The target was a DUF2911 domain-containing protein from an unclassified member of the Acidobacteriota; the sequence used may be only one domain of it. Its site combined a hydrophobic helical stretch near the N terminus, a patch of methionine, leucine and tryptophan, and several polar loops.

Target sequence: MMMKRIAIAAVACGLAAPAFAQNNLRDEVTATVAGKAVAIEYGRPSLKGRDMLAQADIGKPWRMGADAATSLKTEADLTFGAVSVPKGEYILKATKVADNQWQLNVLSKADNSKVADIPLTASKLDTSQETFTIDLKGDKEKGEFSMAWGSTALKASFTGK

The starting design was a 77-residue minibinder: SRVRLSPEALRLLEKFLRKANPPEEVEEFVEEMIREGSVPEEAREAFIRYLEEKGEEHFGFFSEEDRERLLEVLRSQ

Predicted starting complex, target first:
């Protein structure tokens, strides 16, 4: 306890603490779909003058945030077009598969195996989104997933039951 | 004492700032290393542990190859 604080103080002269304990902002977004909760918890890094999504390598999954993994918890069985995501808990990632073509990747929380790849619709934002933001909307059995960072917004519609 | 950072270490640290998602305090630390061209020995060791322990959590689009090279260069300073 006290010894850790004393050691950290010696490093604090303009340099980071030995443990580097600080993390990015973190948030949880929730929606109700078919009377059932759908929630995503994620880290929220900022652009800080960089062009972040443009730097994504084609084919390499990105953790869709920062720090701890991006999680999906859903009480509803979700359907994204022809793709099903049963109720449960998952890890989310995003993959750029070509210029302006992204997929939402749904992974089993238990063993990280691929559950689904969901095409995302890209659009351009008029106002840059500084801090990475995920949103969920629900209207009865219908839902919309979106994420935005910089001038890029990525969306997918779904239904729940 | 302080350890002078090689040109390759500085190049990789600048790439880290462009491509990674470090928290603000880590970002400020890396900026200071670049500005000074050097780092205290114990802080270098702490940063090496940071790079080893965080994996993809803070690295965003900074590749595993780049991370491994940065570790190699920092360990040899």
């Amino acid at each position: 306890m006290m010894m850790k604080r004393i050691a950290i103080a010696a490093v604090a002269c303009g340099l980071a603490a030995p443990a580097f304990a600080q993390n990015n902002l973190r948030d949880e977004v929730t929606a109700t779909v078919a009377g059932k909760a759908v929630a995503i918890e994620y880290g929220r890094p900022s652009l800080k003058g960089r062009d972040m999504l443009a730097q994504a390598d084609i084919g390499k999954p990105w953790r869709m945030g920062a720090d701890a993994a991006t999680s999906l918890k859903t009480e509803a069985d979700l359907t994204f077009g022809a793709v099903s995501v049963p109720k449960g808990e998952y890890i989310l990632k995003a993959t750029k598969v070509a210029d302006n073509q992204w997929q939402l990747n749904v992974l089993s929380k238990a063993d990280n195996s691929k559950v689904a790849d969901i095409p995302l619709t890209a659009s351009k934002l008029d106002t840059s989104q500084e801090t990475f933001t995920i949103d969920l909307k629900g209207d009865k059995e219908k839902g919309e997933f979106s994420m935005a960072w910089g001038s890029t917004a990525l969306k997918a519609s779904f239904t729940g039951k | 004492s302080r350890v002078r950072l090689s040109p390759e270490a500085l190049r990789l640290l600048e790439k880290f700032l462009r491509k990674a998602n470090p928290p603000e305090e880590v970002e400020e630390f890396v900026e200071e290393m670049i500005r000074e061209g050097s780092v205290p020995e114990e802080a270098r060791e702490a940063f090496i542990r940071y790079l080893e322990e965080k994996g993809e959590e803070h690295f965003g689009f900074f590749s595993e190859e780049d991370r491994e090279r940065l570790l190699e260069v920092l360990r040899s300073q």

At the start, the binder's V26, F29, F47 and Y50 gathered around the target's F20, while the binder's F61 rested against the target's M52, L53, Q55, A56 and W62. Binder residues 17 to 27 also reached target residues including Q22, N24, K48 and R50.

All structures and outcomes here were computed, and none was measured in an experiment. Each trial made substitutions in the binder and was compared with the best design so far.

The first trial changed E to R at position 25, in the second helix, where the glutamate lay against the target's Q22. The result was a predicted gain, and R25 was carried forward. The arginine touched the target's A19 as well as Q22, with a backbone hydrogen bond to the latter. The binder shifted, gaining bonds to the target's S46 and K48 but losing some contact with its D67. Arginine's long aliphatic stem may suit this partly nonpolar surface better than glutamate does.

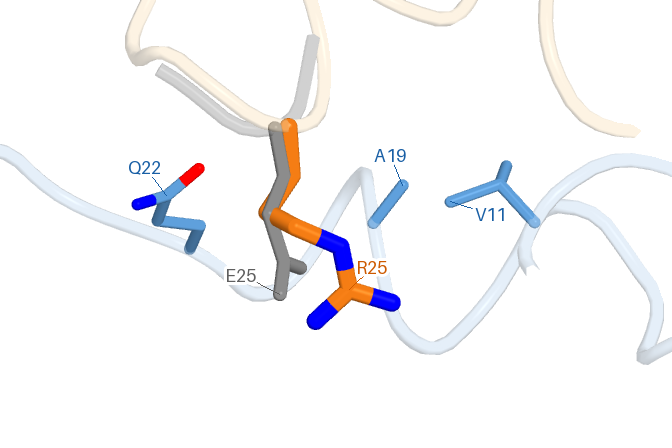
E to R at position 25 near the target's V11, A19 and Q22, with the old side chain gray, the new one orange and target residues blue. Throughout, dashed lines are the polar contacts of just the one model drawn; the discussion ignores those that don't recur across predictions.

Trial 2 combined A to G at position 20, N to T at position 21 and P to S at position 40. Only N21, in the loop after the first helix, had steady contacts, with the target's S46, R50 and M52. Computed binding went up, and all three substitutions were kept. G20 made a backbone hydrogen bond to the target's R50, and T21 made one to its N24 while leaning on its P45. S40 only grazed the target's C13. A flexible glycine may have helped the loop settle, though no substitution was tested alone.

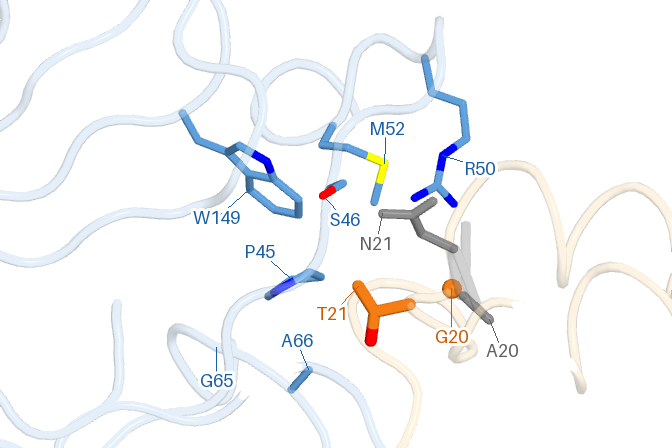
N to T at position 21 and A to G at position 20, with the target's P45, S46, R50 and M52.

In trial 3, P became L at position 23, a loop site against the target's Q22, N23 and N24. The design came out far behind in the prediction. Leucine no longer reached the target's N24, and the binder's E24 and R25 lost their backbone bonds to the target's Q22. Proline restricts the backbone, so it probably held the start of the second helix in place.

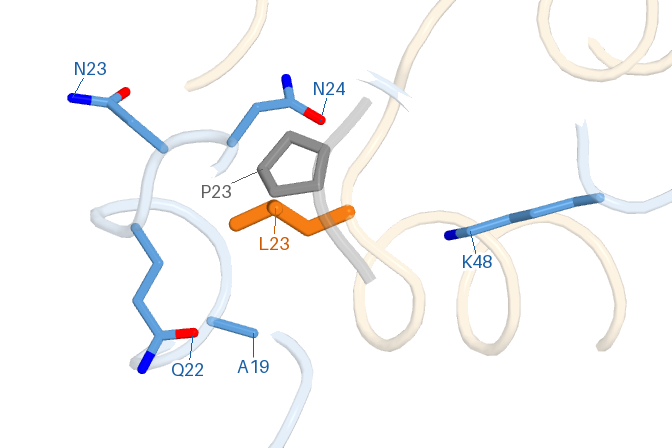
P to L at position 23, beside the target's Q22, N23 and N24.

Trial 4 made G to Y at position 20, E to I at position 28 and E to D at position 57. G20 had its backbone bond to the target's R50, E28 had no steady partner, and E57 bonded to the target's R63 and formed a salt bridge with its K93. The predicted loss was large. The binder could not be placed reliably, so no new contacts could be read. Tyrosine might have crowded the loop, but any of the three could have been responsible.

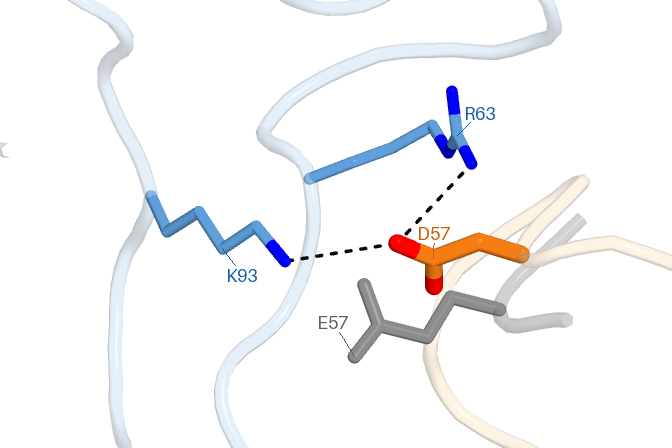
E to D at position 57, with the target's R63 and K93.

Trial 5 tested F to V at position 61, the loop residue whose ring lay on the target's M52, L53, A56 and W62. This was predicted to impair binding severely. The binder shifted, and valine touched the target's Q55, A56 and W62 but not M52 or L53. A short, branched side chain probably could not span the hydrophobic patch.

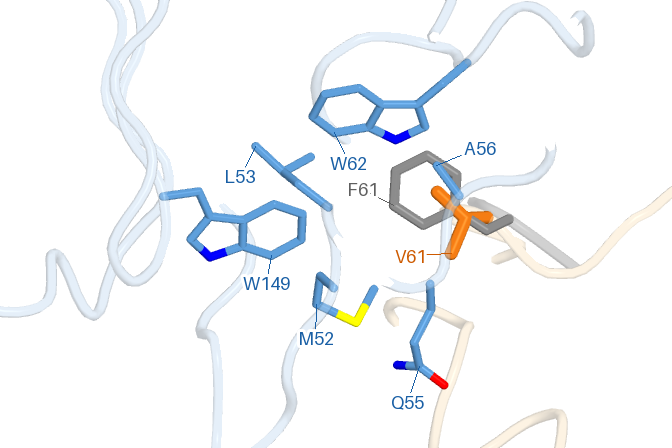
F to V at position 61, among the target's M52, L53, A56 and W62.

Trial 6 brought together P to S at position 23, R to E at position 25 and F to G at position 61. P23 had met the target's Q22 to N24, R25 its A19 and Q22, and F61 its patch around W62. Computed binding fell steeply, and no trustworthy arrangement of the complex emerged. Losing a rigid proline, the arginine and an aromatic ring together agreed with the earlier single trials, although their shares could not be separated.

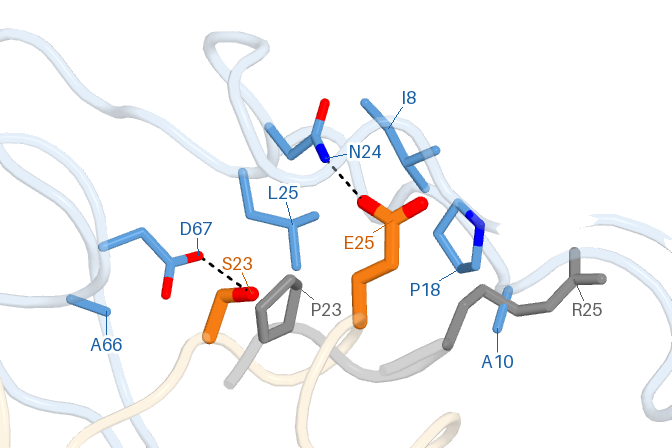
R to E at position 25 and P to S at position 23, with target residues including P18, N24 and D67.

Next, trial 7 changed L to W at position 17, Y to F at position 50 and E to D at position 65. L17 had a backbone bond to the target's R50, Y50 lay on its F20, and E65 paired with its K60. A large predicted loss followed. W17 kept the bond and added contact with the target's R50, and F50 still touched its F20, but D65 had no steady partner. Aspartate may have been too short for the salt bridge, though these modest changes did not clearly explain so large a drop.

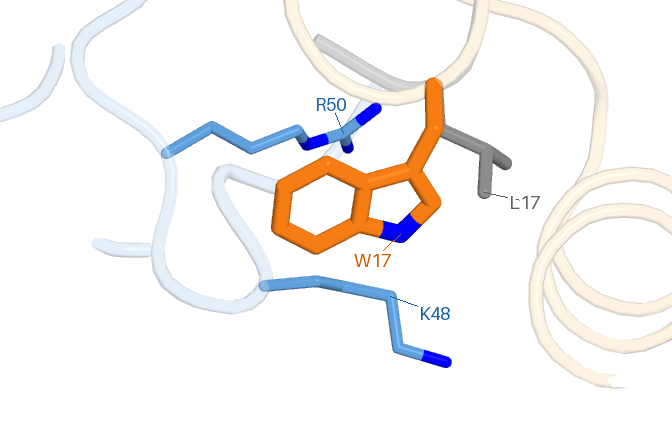
L to W at position 17, near the target's K48 and R50.

Trial 8 substituted F to L at position 61, where the ring covered the target's M52, L53, A56 and W62. The prediction put this design far behind. Leucine kept the other partners but missed the target's L53, and the binder's G20 lost its bond to the target's R50. Hydrophobicity alone was apparently insufficient, and the reach of a flat ring seemed to matter.

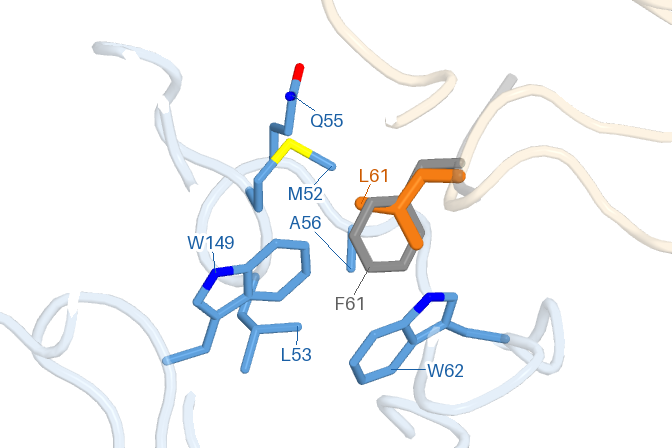
F to L at position 61, with the target's M52, L53, A56 and W62.

Trial 9 made L to G at position 17, E to A at position 24 and E to P at position 65. The old residues had backbone bonds to the target's R50 and Q22 and a salt bridge to its K60, respectively. Computed binding went down. G17 retained its bond, A24 only brushed the target's Q22 and K48, and P65 made no lasting contact. Besides the lost interactions, glycine and proline could have unsettled the helices they entered.

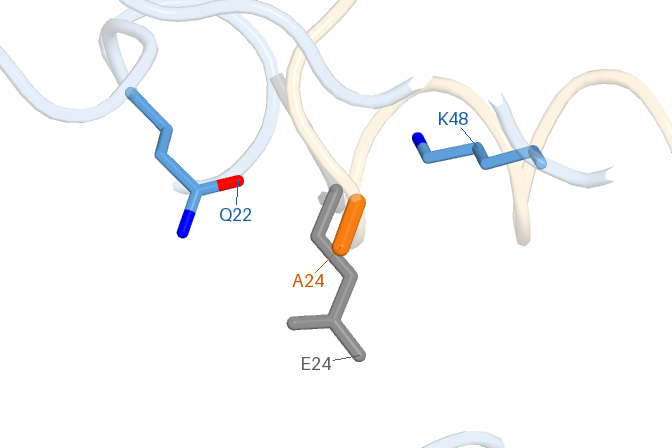
E to A at position 24, beside the target's Q22 and K48.

In trial 10, the substitutions were K to Y at position 19, G to I at position 20 and F to Y at position 61. K19 had touched the target's Q55 and paired with its D57, G20 had bonded to its R50, and F61 had covered its hydrophobic patch. The combination was predicted to impair binding greatly. With the binder's placement uncertain, neither a crowded loop nor the added hydroxyl at position 61 could be singled out.

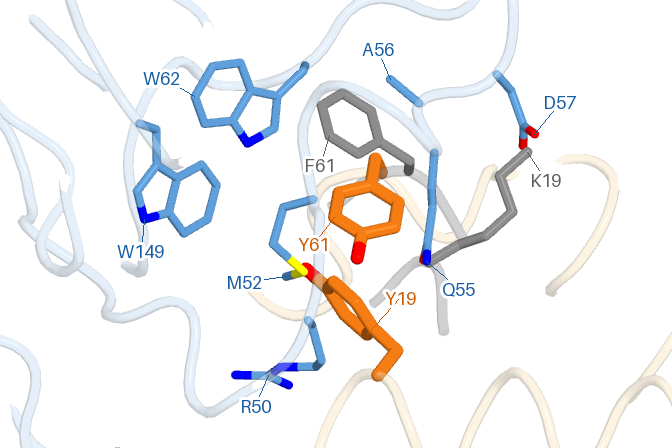
F to Y at position 61 and K to Y at position 19, with the target's M52, Q55, D57 and W62.

Trial 11 changed R to K at position 18, K to M at position 19 and F to W at position 61. R18 and K19 both met the target's Q55, K19 also paired with its D57, and F61 lay on its patch around W62. The outcome was a large predicted loss. K18 lacked the backbone bond that R18 had made to Q55, and uncharged M19 could form no salt bridge. W61 kept the ring's contacts and added the target's W149, so touching more residues did not guarantee a better design.

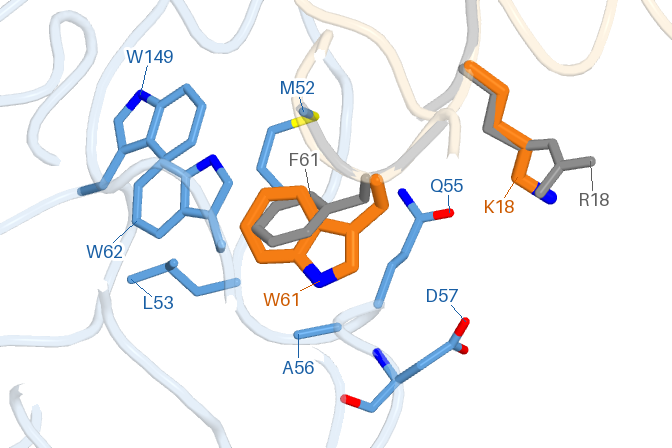
F to W at position 61 and R to K at position 18, with the target's M52, Q55, W62 and W149.

Trial 12 combined G to D at position 20, F to N at position 29 and F to L at position 61. G20 had bonded to the target's R50, F29 had rested on its A16 and F20, and F61 on its M52, L53, A56 and W62. Computed binding dropped sharply. In a shifted complex, D20 kept the backbone bond, while N29 traded the target's A16 for a hydrogen bond to the backbone of its A19. L61 again missed the target's L53, and since it had caused a large predicted loss alone, the other two substitutions could not be judged.

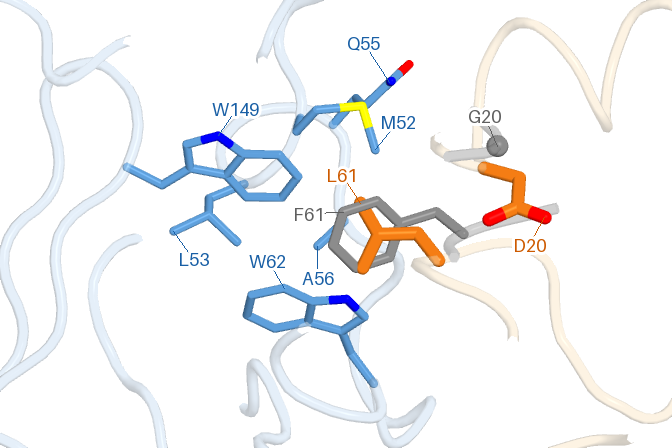
F to L at position 61 and G to D at position 20, with the target's M52, L53 and W62.

Trial 13 introduced L to D at position 17, K to H at position 19 and R to T at position 25. These positions had engaged the target's R50, its Q55 and D57, and its A19 and Q22, respectively. The design finished far behind in the prediction. D17 made only faint contact with the target's R50, H19 lost the salt bridge, and T25 bonded to the backbone of the target's A19 but left Q22. The shorter side chains at 19 and 25 may have lacked the necessary reach.

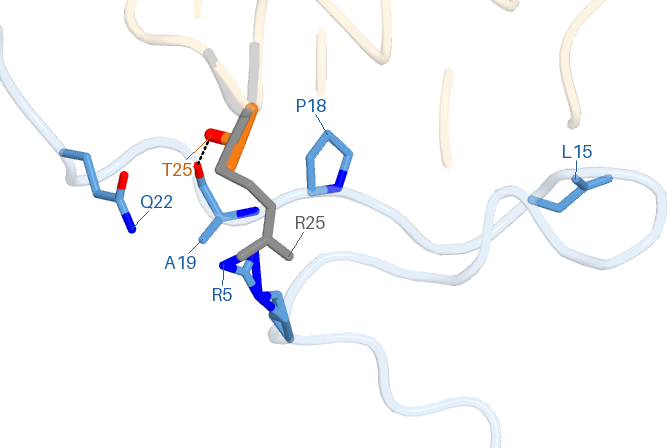
R to T at position 25, near the target's P18, A19 and Q22.

For trial 14, G became D at position 20, R became K at position 25 and Y became R at position 50. G20 had bonded to the target's R50, R25 had met its A19 and Q22, and Y50 had lain on its F20. The predicted loss was again large. D20 and K25 preserved their predecessors' contacts, and the new arginine still touched the target's F20 while bonding to the backbone of F20 and Q22. The binder's K19, however, lost the target's Q55 and D57. Putting a charge into the aromatic cluster may have been costly, but the contacts did not settle the cause.

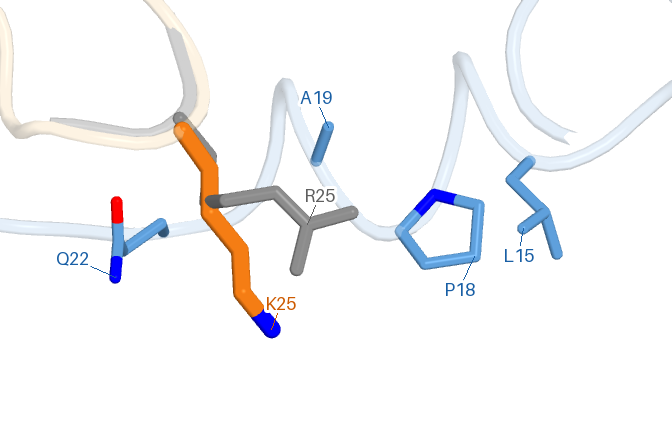
R to K at position 25, near the target's P18, A19 and Q22.

Trial 15 made Y to N at position 50, E to A at position 57 and F to E at position 61. Y50 had touched the target's F20, E57 its R63 and K93, and F61 its hydrophobic patch. Computed binding went far down. The binder moved, with N50 bonding to the backbone of the target's F20 and A57 meeting its D67. E61 gave up the patch and sat near the target's D57, so lost hydrophobic contact and repulsion between like charges probably contributed.

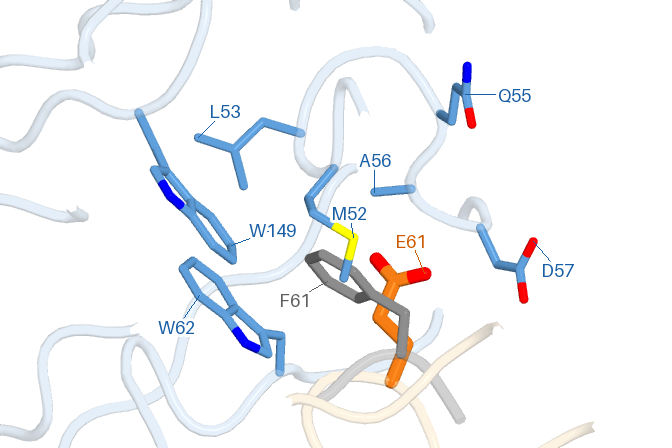
F to E at position 61, with the target's M52, L53, D57 and W62.

Trial 16 tested F to W at position 61 alone, replacing the ring that touched the target's M52, L53, A56 and W62. It came out behind in the prediction, though by less than valine or leucine had. Tryptophan reached the target's D57 but not L53, and the binder lost interactions with the target's R63 and K93. A larger aromatic side chain seemed to be an imperfect substitute for phenylalanine's shape.

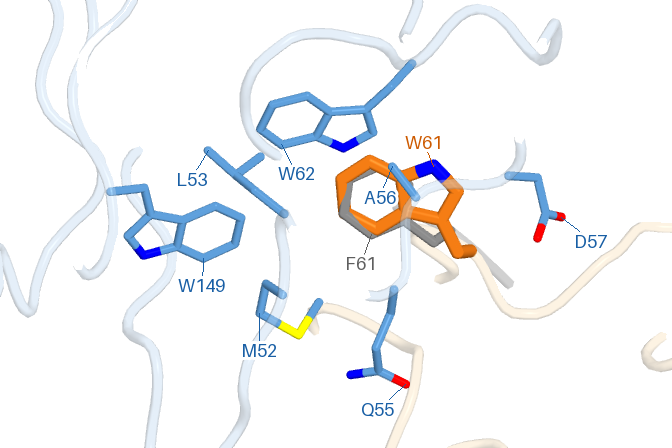
F to W at position 61, among the target's M52, L53, D57 and W62.

Trial 17 changed T to P at position 21, where threonine had a backbone bond to the target's N24 and touched its P45. This was predicted to impair binding markedly. Proline contacted the target's P45, R50, M52 and W149, but the bond to N24 disappeared, as did the bond from the binder's G20 to the target's R50. Proline has no backbone NH and restricts the chain, which probably disturbed the loop's hydrogen bonding.

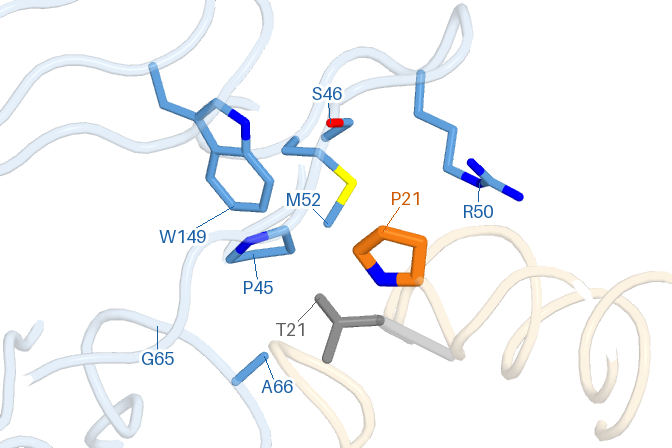
T to P at position 21, with the target's P45, R50, M52 and W149.

Trial 18 combined I to L at position 34, E to M at position 57 and F to I at position 59. Only E57, in the third helix, had steady partners, the target's R63 and K93. There was a predicted gain, and all three substitutions were carried forward. M57 lay against the target's D67, with a hydrogen bond between their backbones, and the binder's K54 bonded to the backbone of the target's F20. Salt bridges to the target's D57, K60 and K93 were given up. An uncharged residue may sit more easily beside D67, but L34 and I59, though without steady target contacts, could have helped through the binder's fold.

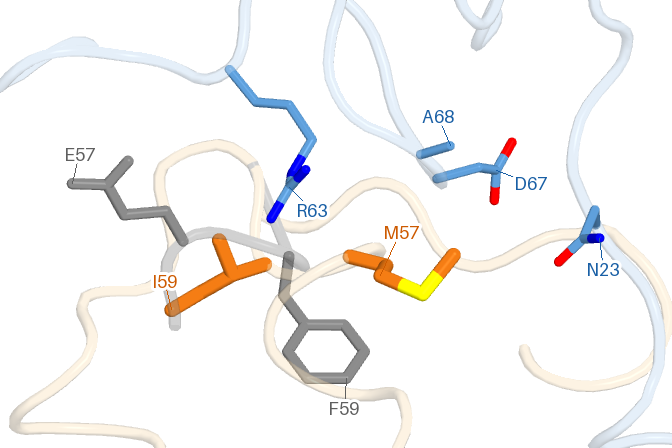
E to M at position 57 and F to I at position 59, with the old binder laid onto the new pose near the target's N23, R63, D67 and A68.

Trial 19 made R to Q at position 18, R to L at position 25 and F to L at position 61. R18 had a backbone bond to the target's Q55, R25 met its A19 and Q22, and F61 covered its M52, L53, Q55, A56 and W62. The design fell far behind in the prediction. Q18 and L25 kept the old contacts, with L25 adding the target's A7, whereas L61 lost the target's L53 and Q55. Leucine at 61 was the likeliest cause, given its earlier result alone.

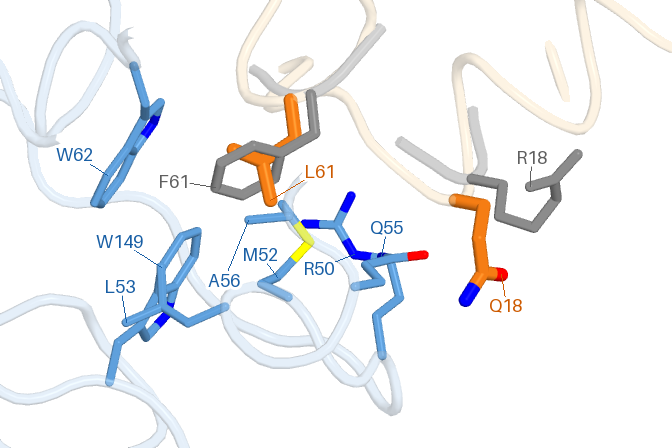
F to L at position 61 and R to Q at position 18, with the target's M52, L53, Q55 and W62.

The best design overall came from trial 18 and carried G20, T21, R25, L34, S40, M57 and I59. It came out far ahead of the start in the prediction, with a confidently modelled interface.

Final sequence: SRVRLSPEALRLLEKFLRKGTPPERVEEFVEEMLREGSVSEEAREAFIRYLEEKGEMHIGFFSEEDRERLLEVLRSQ

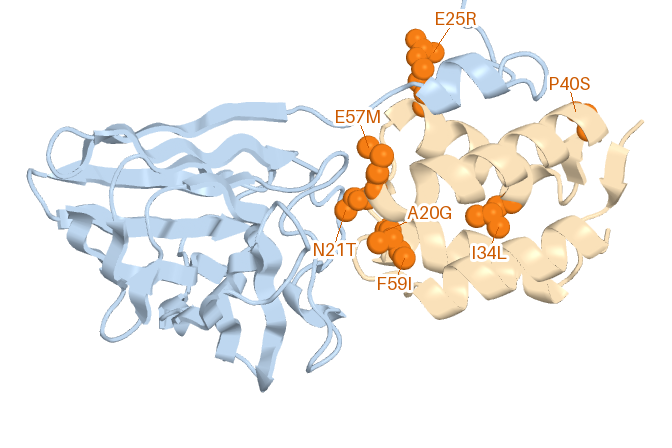
The whole final complex, with the target pale blue, the binder pale orange and the side chains that differ from the start as orange spheres.

Taken together, the predictions favored a binder that covered two hydrophobic sites. Phenylalanine at position 61 best suited the target's M52, L53, A56 and W62, and valine, leucine and tryptophan each lowered computed binding when tried alone. The binder's V26, F29, A46, F47 and Y50 surrounded the target's F20. Designs with polar replacements at 29 or 50 fell behind, although always with other substitutions present.

Along the polar loops, the predictions favored backbone hydrogen bonds to the target's Q22, N24, R50 and Q55. The preferred arrangement had glycine at binder position 20, threonine at 21, proline at 23 and arginine at 25, with an uncharged methionine at 57 beside the target's D67. They argued against proline at 21, leucine at 23 and, less firmly, larger residues at 20 or a negative charge at 61. Additional contacts gave no assurance of better predicted binding when they came at the expense of the backbone bonds or the fit of F61.